# Single-Residue Swaps in a Minibinder for an NAD+ Phosphorylase

The target is the RES family NAD+ phosphorylase from *Longimicrobium* sp.

Target sequence: MRVTRRVWRHVPVGAEPLHLGWILKAGRGRWNSRRPRLPCLYTSFTPETAIAEFEKHVTAYGAGALRRDLVSIDVSVGPVLDLTCPATLRRYGLSAAALGSDDPYDLARCRGLAARAIIDDDHRAILAPSAALPGGTNLMIYIESRAGRLELANGPDRITITPGFRLGS

Starting binder sequence: MSEEEEDKILRAELSELIKELKKVLKKAKEEGDPNKIYTVKVGDESVSVMAKMIKKFKDFVREILKDL

Here is the predicted structure of the unmutated complex.
Amino acid sequence: MRVTRRVWRHVPVGAEPLHLGWILKAGRGRWNSRRPRLPCLYTSFTPETAIAEFEKHVTAYGAGALRRDLVSIDVSVGPVLDLTCPATLRRYGLSAAALGSDDPYDLARCRGLAARAIIDDDHRAILAPSAALPGGTNLMIYIESRAGRLELANGPDRITITPGFRLGS
Amino acid sequence: MSEEEEDKILRAELSELIKELKKVLKKAKEEGDPNKIYTVKVGDESVSVMAKMIKKFKDFVREILKDL
Repeated sequence: MRVTRRVWRHVPVGAEPLHLGWILKAGRGRWNSRRPRLPCLYTSFTPETAIAEFEKHVTAYGAGALRRDLVSIDVSVGPVLDLTCPATLRRYGLSAAALGSDDPYDLARCRGLAARAIIDDDHRAILAPSAALPGGTNLMIYIESRAGRLELANGPDRITITPGFRLGS
Repeated sequence: MSEEEEDKILRAELSELIKELKKVLKKAKEEGDPNKIYTVKVGDESVSVMAKMIKKFKDFVREILKDL
């Protein structure tokens, strides 16, 4: 599957839309790891989903809680592993509940799935439900993968956001 | 840059961040406002954190450094 669309993420104020901070490089999240080396760009299909992801981070960690920039990126990427599909989840041995869980065991299973998908099964990105917003969709882009093709360009959108920010007000 | 060289830089940056978070945690305890936001610099980046979350964030950074 190939995905071609505009996506959104939150970055430090004034940072490049493709910015990868040291926490994403050094740390472990649901879809990124240092060992094995799997840095990824976390993006969302809608600005509302990206805001919800930002607010979840503020609640959980307090880090970056004051202000960030909500930015857009125009992406074309494939092959994409679609974890919004139940049959694909079964093939990879994960439940939908595990994808939304913040339990360390389930986070490690998601990282294991990412390693298999990107390193072994030659995917360039993962499409998954957002754990932060019901009905939201995230696209994790593995910029260091050699699989398939990836085209990224800065989008036109940049809005400074704080907790509680609402679009269209 | 090799992975080993990047690891050394990341370890140094995370160690400095922990030192700054310790200073800010002490200041936050003295000031006593759990919702006040403190900003620390790490390299070219700034991180903002609420007083009530500083210890949790510091422990999170320490776990990253431990695994690195």

All structures and all effects on binding described here were computed; none was measured in a laboratory.

## Met53Ser

The first mutant carried Met53Ser, in the binder's second helix. Computed binding went down, so the parent sequence stayed as it was. Met53 had rested against the target's Gly62. Ser53 still touched that glycine and added a side-chain hydrogen bond to its backbone. Elsewhere, binder Glu6 lost its salt bridge with target Arg34, and binder Phe60 lost its contact with target Ile23. A likely reason is that serine, smaller and more polar, gave up greasy surface that one hydrogen bond did not repay.

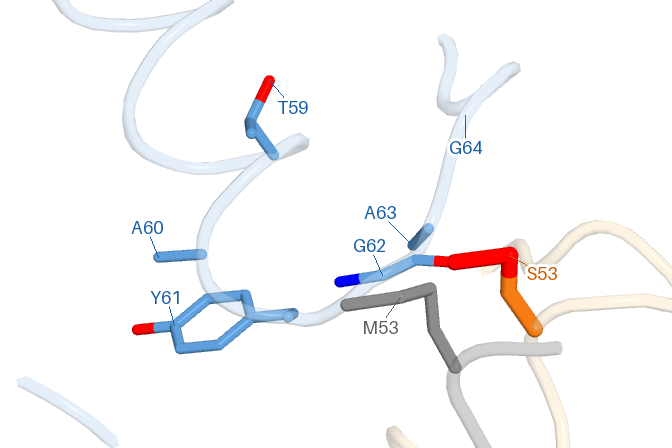
Met53Ser in close-up, with the old side chain in gray, the new one in orange and target residues Ala60, Tyr61 and Gly62 among those in blue. Throughout, dashed lines are the polar contacts of just the one model drawn; a bond that most other predictions lack is treated as absent in the text.

## Met50Asp

The next mutant tested Met50Asp, on the binder's second strand. Again computed binding went down, and the swap was dropped. Met50 had only grazed the target's Gly62, and Asp50 made an equally slight contact with target Leu66. Binder Glu45 gained a contact with target Trp22, which evidently did not compensate. Aspartate's charge probably found little to pair with beside a greasy leucine, whereas methionine carried no such cost.

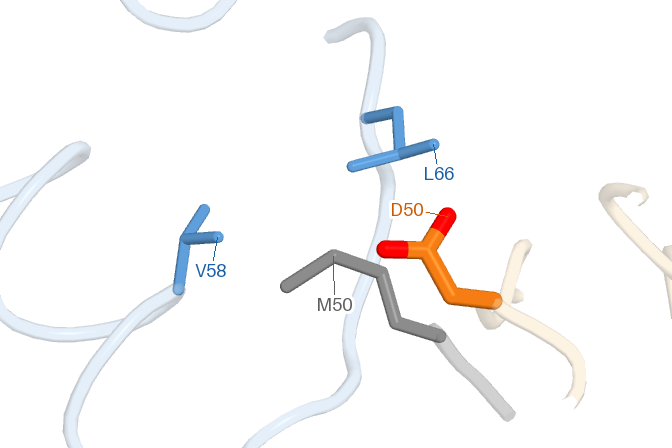
Met50Asp in close-up, with target residues Val58 and Leu66.

## Glu3Asp

Glu3Asp changed a residue near the start of the binder's first helix, beside the target's arginine-rich loop. Computed binding went down, and Glu3 was kept. In the parent sequence, Glu3 made a hydrogen bond to target Arg34 through its own backbone. Asp3 lost that bond and only brushed target Arg37, while binder Glu6 lost its salt bridge with Arg34. The two acids carry the same charge, so charge alone cannot account for the drop; aspartate's shorter side chain may have contributed.

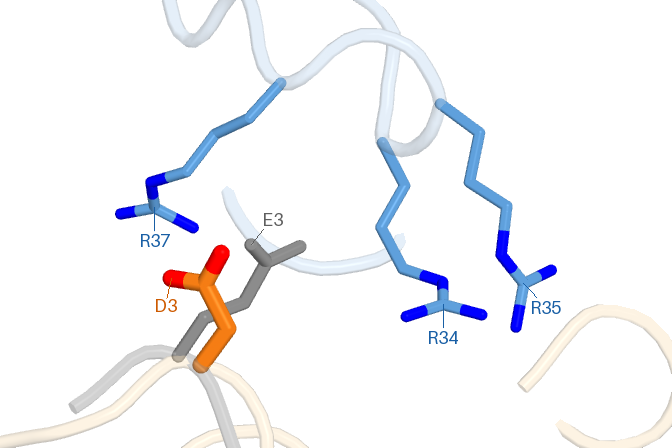
Glu3Asp in close-up, beside target residues Arg34, Arg35 and Arg37.

## Asp7Trp

Asp7Trp put a large aromatic in place of an acid on the binder's first helix. Computed binding went down, and the parent sequence was unchanged. Asp7 had formed salt bridges with target Arg34 and Arg35. Trp7 lay against target Lys25 and Arg34 instead, and binder Glu6 lost its own bridge to Arg34. Several contacts appeared elsewhere, including one from binder Ile64 to target Trp22. The plainest inference is that broad aromatic contact was a poor exchange for a negative charge among positive ones.

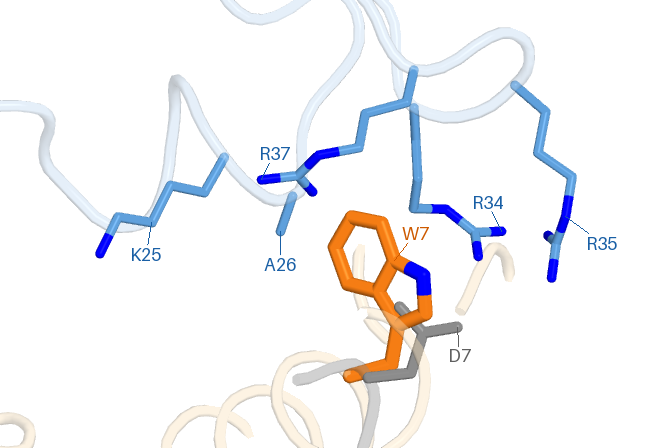
Asp7Trp in close-up, with target residues Lys25, Ala26, Arg34, Arg35 and Arg37.

## Leu14Lys

Leu14Lys replaced a greasy residue with a charged one, midway along the binder's first helix. Computed binding went up, and this mutant became the new parent sequence. Leu14 had sat against target Trp22, which Lys14 touched only lightly. Farther off, binder Glu45 gained a salt bridge with target Arg68 but lost its hydrogen bond to target His19, and binder Glu63 gained a salt bridge with target Arg28. The gain did not come from a larger contact at residue 14. Perhaps a long, polar side chain simply suited this spot better than an oily one.

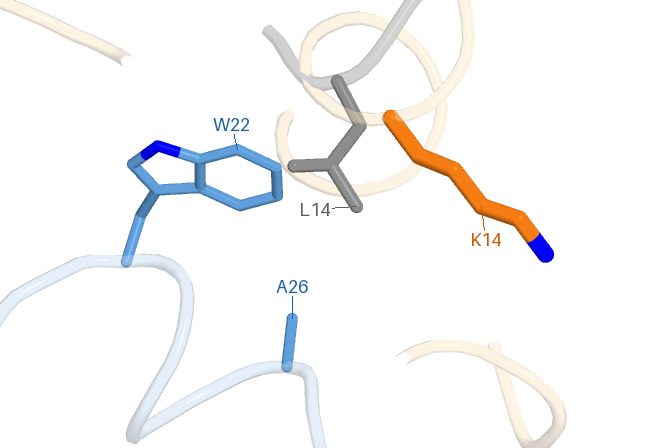
Leu14Lys in close-up, with target residues Trp22 and Ala26.

## Phe57Arg

With Lys14 now in place, Phe57Arg was tried on the binder's second helix. Computed binding went down sharply, and Phe57 was retained. In the parent sequence, its ring rested against the target's Tyr61. For the mutant, the prediction did not settle on a trustworthy arrangement, so its contacts cannot be read. The swap removed an aromatic surface facing another aromatic and brought in a positive charge, which is a reasonable guess at the cause.

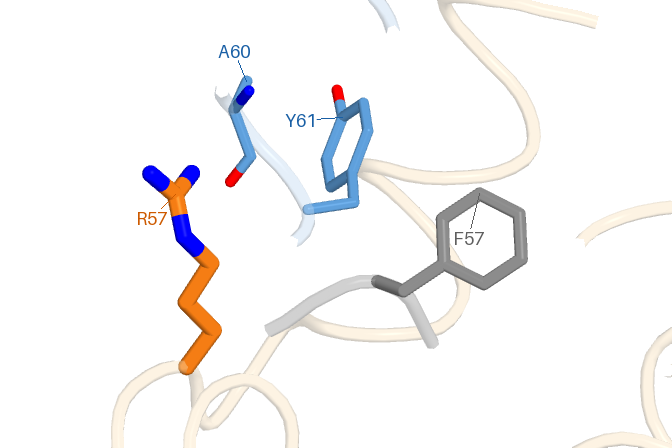
Phe57Arg in close-up, the mutant laid onto the earlier design's pose, with target residues Ala60 and Tyr61.

## Glu3His

Glu3His returned to the start of the first helix. Computed binding hardly moved, and Glu3 stayed in the parent sequence. In this parent, Glu3 only skimmed target Arg34; His3 made a fuller contact with target Arg37. Binder Asp67 also gained a contact with Arg34, while binder Asp7 lost its salt bridge with target Arg35. These gains and losses may have offset one another, which would fit a position with only a loose hold on the target.

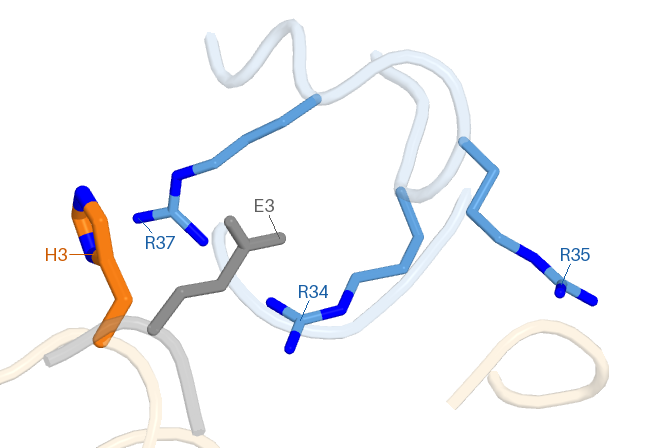
Glu3His in close-up, with target residues Arg34, Arg35 and Arg37.

## Glu6Lys

Glu6Lys reversed the charge at a first-helix position facing the arginine loop. Computed binding fell a long way, and Glu6 was kept. Glu6 had held salt bridges with both Arg34 and Arg37 of the target. Lys6 found no lasting contact there, and binder Asp7 lost its bridge to target Arg35 as well. Repulsion between like charges is the likely explanation, on top of the lost salt bridges.

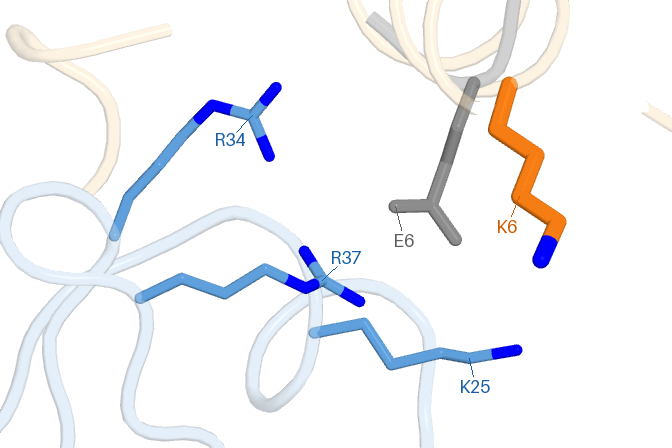
Glu6Lys in close-up, with target residues Lys25, Arg34 and Arg37.

## Ile37Thr

Ile37Thr lay on the binder's first strand. Computed binding was about level with the parent sequence, which was left alone. In the starting design Ile37 had touched target Leu66, but that contact had already gone when Lys14 came in. Neither Ile37 nor Thr37 now held the target steadily, so a small effect is what one would expect.

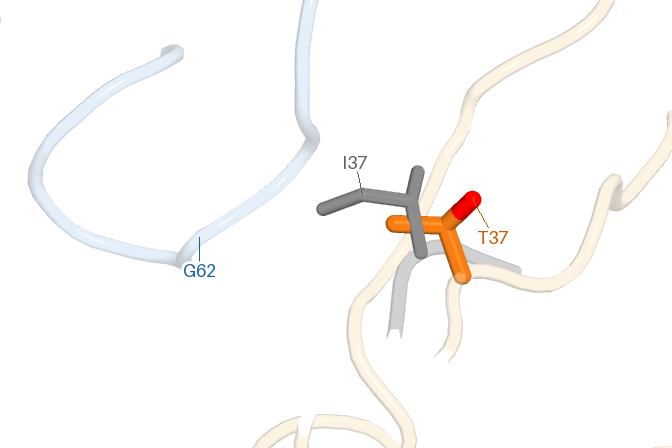
Ile37Thr in close-up, with target residue Gly62.

## Leu68Tyr

Leu68Tyr altered the last residue of the binder, in its C-terminal loop. Computed binding went down by a wide margin, and Leu68 remained. Leu68 had made only faint contact with target Ala26 and Arg34. Tyr68 touched both more fully and formed hydrogen bonds with Arg34 and with the backbone of Ala26. Binder Glu3 and Ile64 gained contacts too. On paper the mutant looked better connected, so the contacts do not explain its poor result.

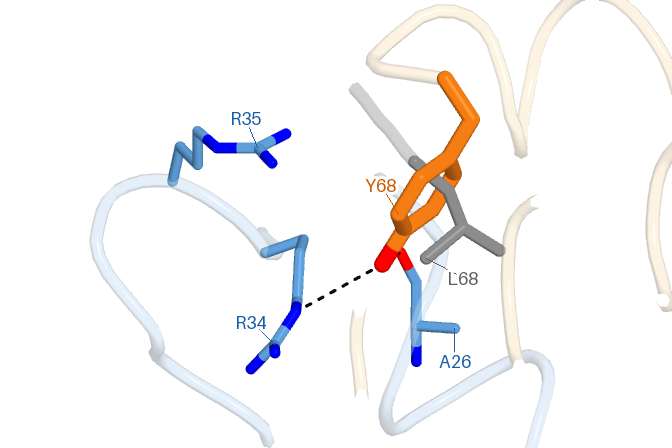
Leu68Tyr in close-up, with target residues Ala26, Arg34 and Arg35.

## Lys14Phe

Lys14Phe put a large aromatic at the first-helix position that had already gone from leucine to lysine. Computed binding dropped steeply, and Lys14 was kept. Phe14 pressed against target Trp22 and Ala26, where Lys14 had made only light contact with the tryptophan. The whole binder shifted in its modelled pose, and binder Glu45 lost its salt bridge with target Arg68. More greasy contact at this position therefore did not help; the bulky ring may have forced the shift.

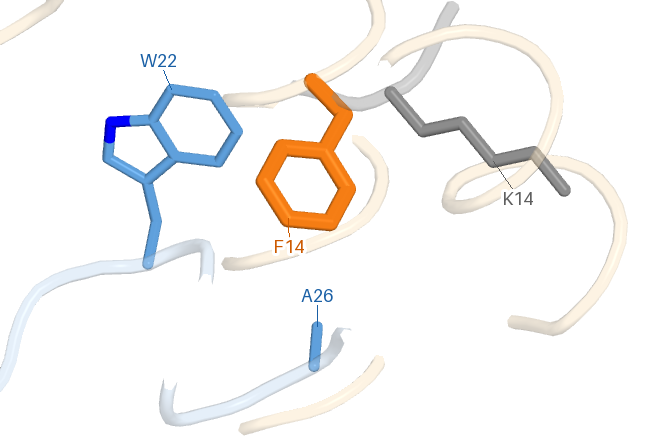
Lys14Phe in close-up, with target residues Trp22 and Ala26.

## Glu6Ile

Glu6Ile took away the charge at residue 6 without reversing it. Computed binding again went down heavily, and Glu6 stayed. The salt bridges with target Arg34 and Arg37 disappeared, leaving Ile6 with a passing touch on Arg34. Isoleucine cannot pair with a positive charge, so losing the acid was probably enough to do harm, even without the repulsion a lysine would bring.

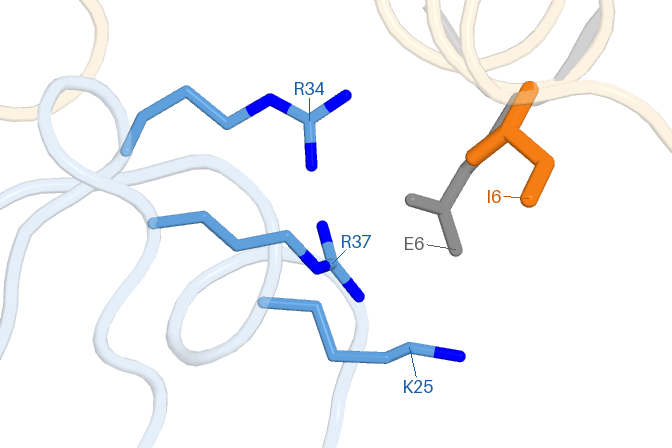
Glu6Ile in close-up, with target residues Lys25, Arg34 and Arg37.

## Leu17Tyr

Leu17Tyr lay one helical turn beyond Lys14, on the same helix. Computed binding went up, and Tyr17 joined Lys14 in the parent sequence. Leu17 had rested on target Trp22; Tyr17 covered both Trp22 and Ile23. Binder Val42 gained a hydrogen bond from its backbone to Trp22, and binder Asp44 reached target His19 and Gly21. Binder Glu45 lost its salt bridge with target Arg68. The larger aromatic surface beside a tryptophan probably helped, though the changes elsewhere may have shared in the gain.

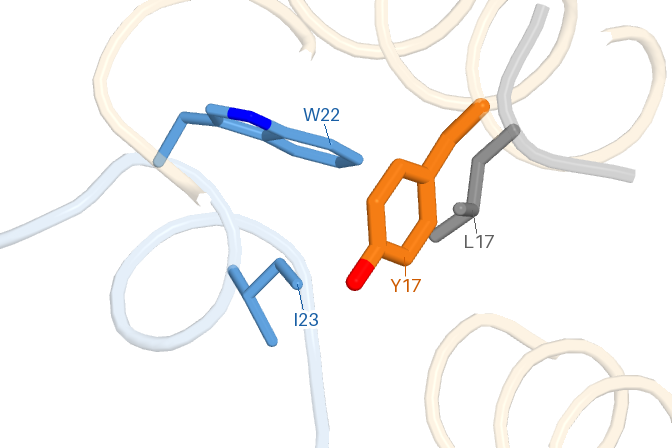
Leu17Tyr in close-up, with target residues Trp22 and Ile23.

## Glu3Tyr

Glu3Tyr tested an aromatic at the start of the first helix. Computed binding went down, and the parent sequence kept Glu3. The glutamate had just touched target Arg34, while Tyr3 lay against target Arg37. Two contacts near the binder's C-terminus were lost: Asp67 with target Arg35, and Leu68 with target Ala26. Those losses may have outweighed the local gain, since a wider contact at residue 3 was clearly not sufficient.

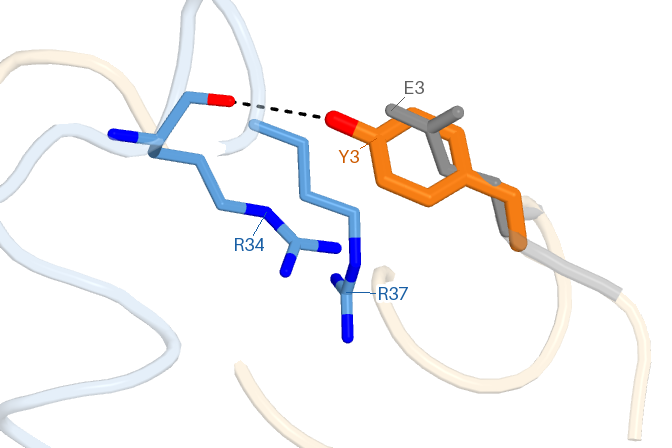
Glu3Tyr in close-up, with target residues Arg34 and Arg37.

## Lys52Glu

Lys52Glu reversed a charge at the beginning of the binder's second helix. Computed binding went down, so Lys52 was retained. Neither side chain had a steady contact with the target. The one recorded change was at a distance, where binder Glu45 lost its contact with target Gly21. That is too little to explain the result.

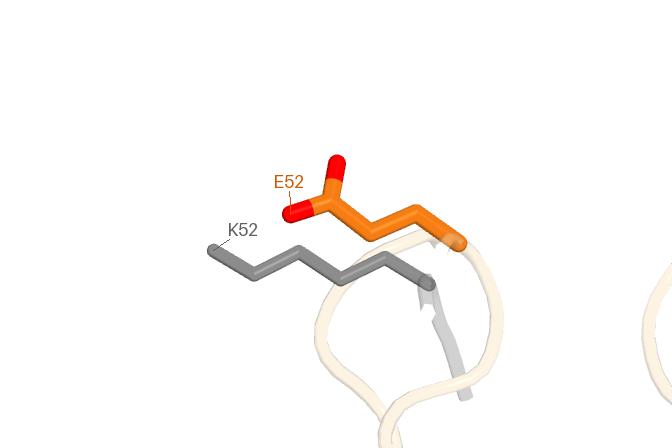
Lys52Glu in close-up, with no target residue near enough to be drawn.

## Met53Ser, with Lys14 and Tyr17 present

Met53Ser was tried again, now on the changed parent sequence. Computed binding stayed about the same, and Met53 was kept. Here Met53 had rested on target Tyr61. Ser53 made a side-chain hydrogen bond to the backbone of Tyr61 and touched Gly62, while binder Asp67 lost its contact with target Arg35. In this setting the new hydrogen bond may have roughly paid for the lost greasy surface, which it had not seemed to do in the starting design.

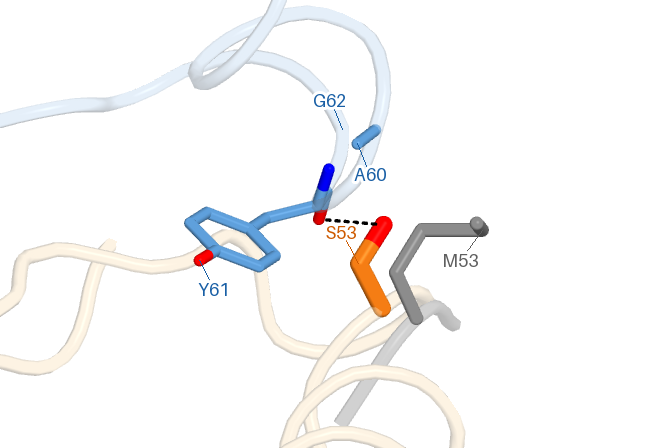
Met53Ser on the later parent sequence in close-up, with target residues Ala60, Tyr61 and Gly62.

## Ser48Gln

Ser48Gln enlarged a small polar residue on the binder's second strand. Computed binding went down, and Ser48 was kept. Ser48 had lightly touched target Ala63 and Leu66; Gln48 leaned on target Ala65. Binder Glu45 regained its salt bridge with target Arg68, but Val42 and Asp44 both lost their hydrogen bonds to the backbone of target Trp22. The longer side chain may have disturbed the fit of the neighboring strand and loop.

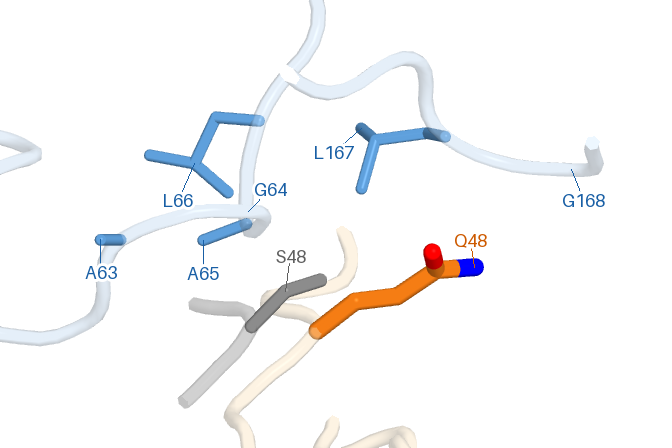
Ser48Gln in close-up, with target residues including Ala63, Ala65 and Leu66.

## The final design

The best design carried two swaps, Leu14Lys and Leu17Tyr, and its computed binding was far above that of the starting binder.

Final binder sequence: MSEEEEDKILRAEKSEYIKELKKVLKKAKEEGDPNKIYTVKVGDESVSVMAKMIKKFKDFVREILKDL

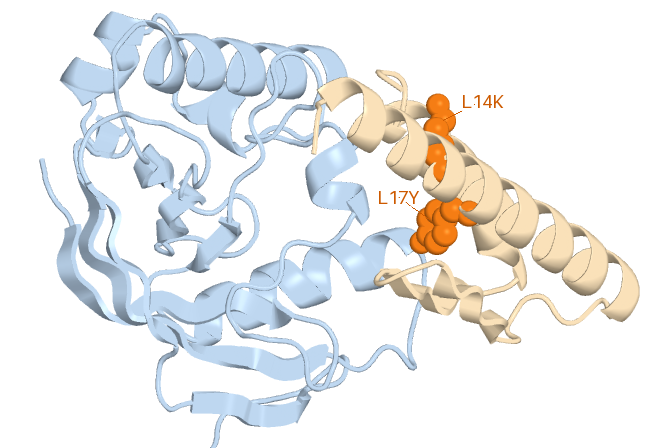
The whole final complex, with the target in pale blue, the binder in pale orange and the side chains that differ from the start as orange spheres.

## What this target wants from a binder

The predictions favored acids facing the target's arginine loop. Glu6 mattered most clearly, since both a positive and a greasy replacement were heavily penalized. Asp7 also appeared worth keeping, though only tryptophan was tried there. Residue 3 was more forgiving: histidine was neutral, while aspartate and tyrosine did harm.

Around target Trp22, the preferences differed within one helix. Position 17 favored tyrosine over leucine. Position 14 favored lysine over leucine, and phenylalanine was strongly disfavored once lysine was there. Filling every site near the tryptophan with greasy bulk was therefore not the favored course.

On the second helix, an aromatic at position 57 suited target Tyr61, and arginine did not. Position 53 depended on its surroundings: serine cost binding in the starting design but was neutral in the later one.

The predictions also advised against aspartate at position 50, glutamate at 52, glutamine at 48 and tyrosine at 68, each on the strength of a single swap. Position 37 accepted threonine without a clear change. Tyr68 left the broadest caution: added contacts and hydrogen bonds did not guarantee stronger predicted binding.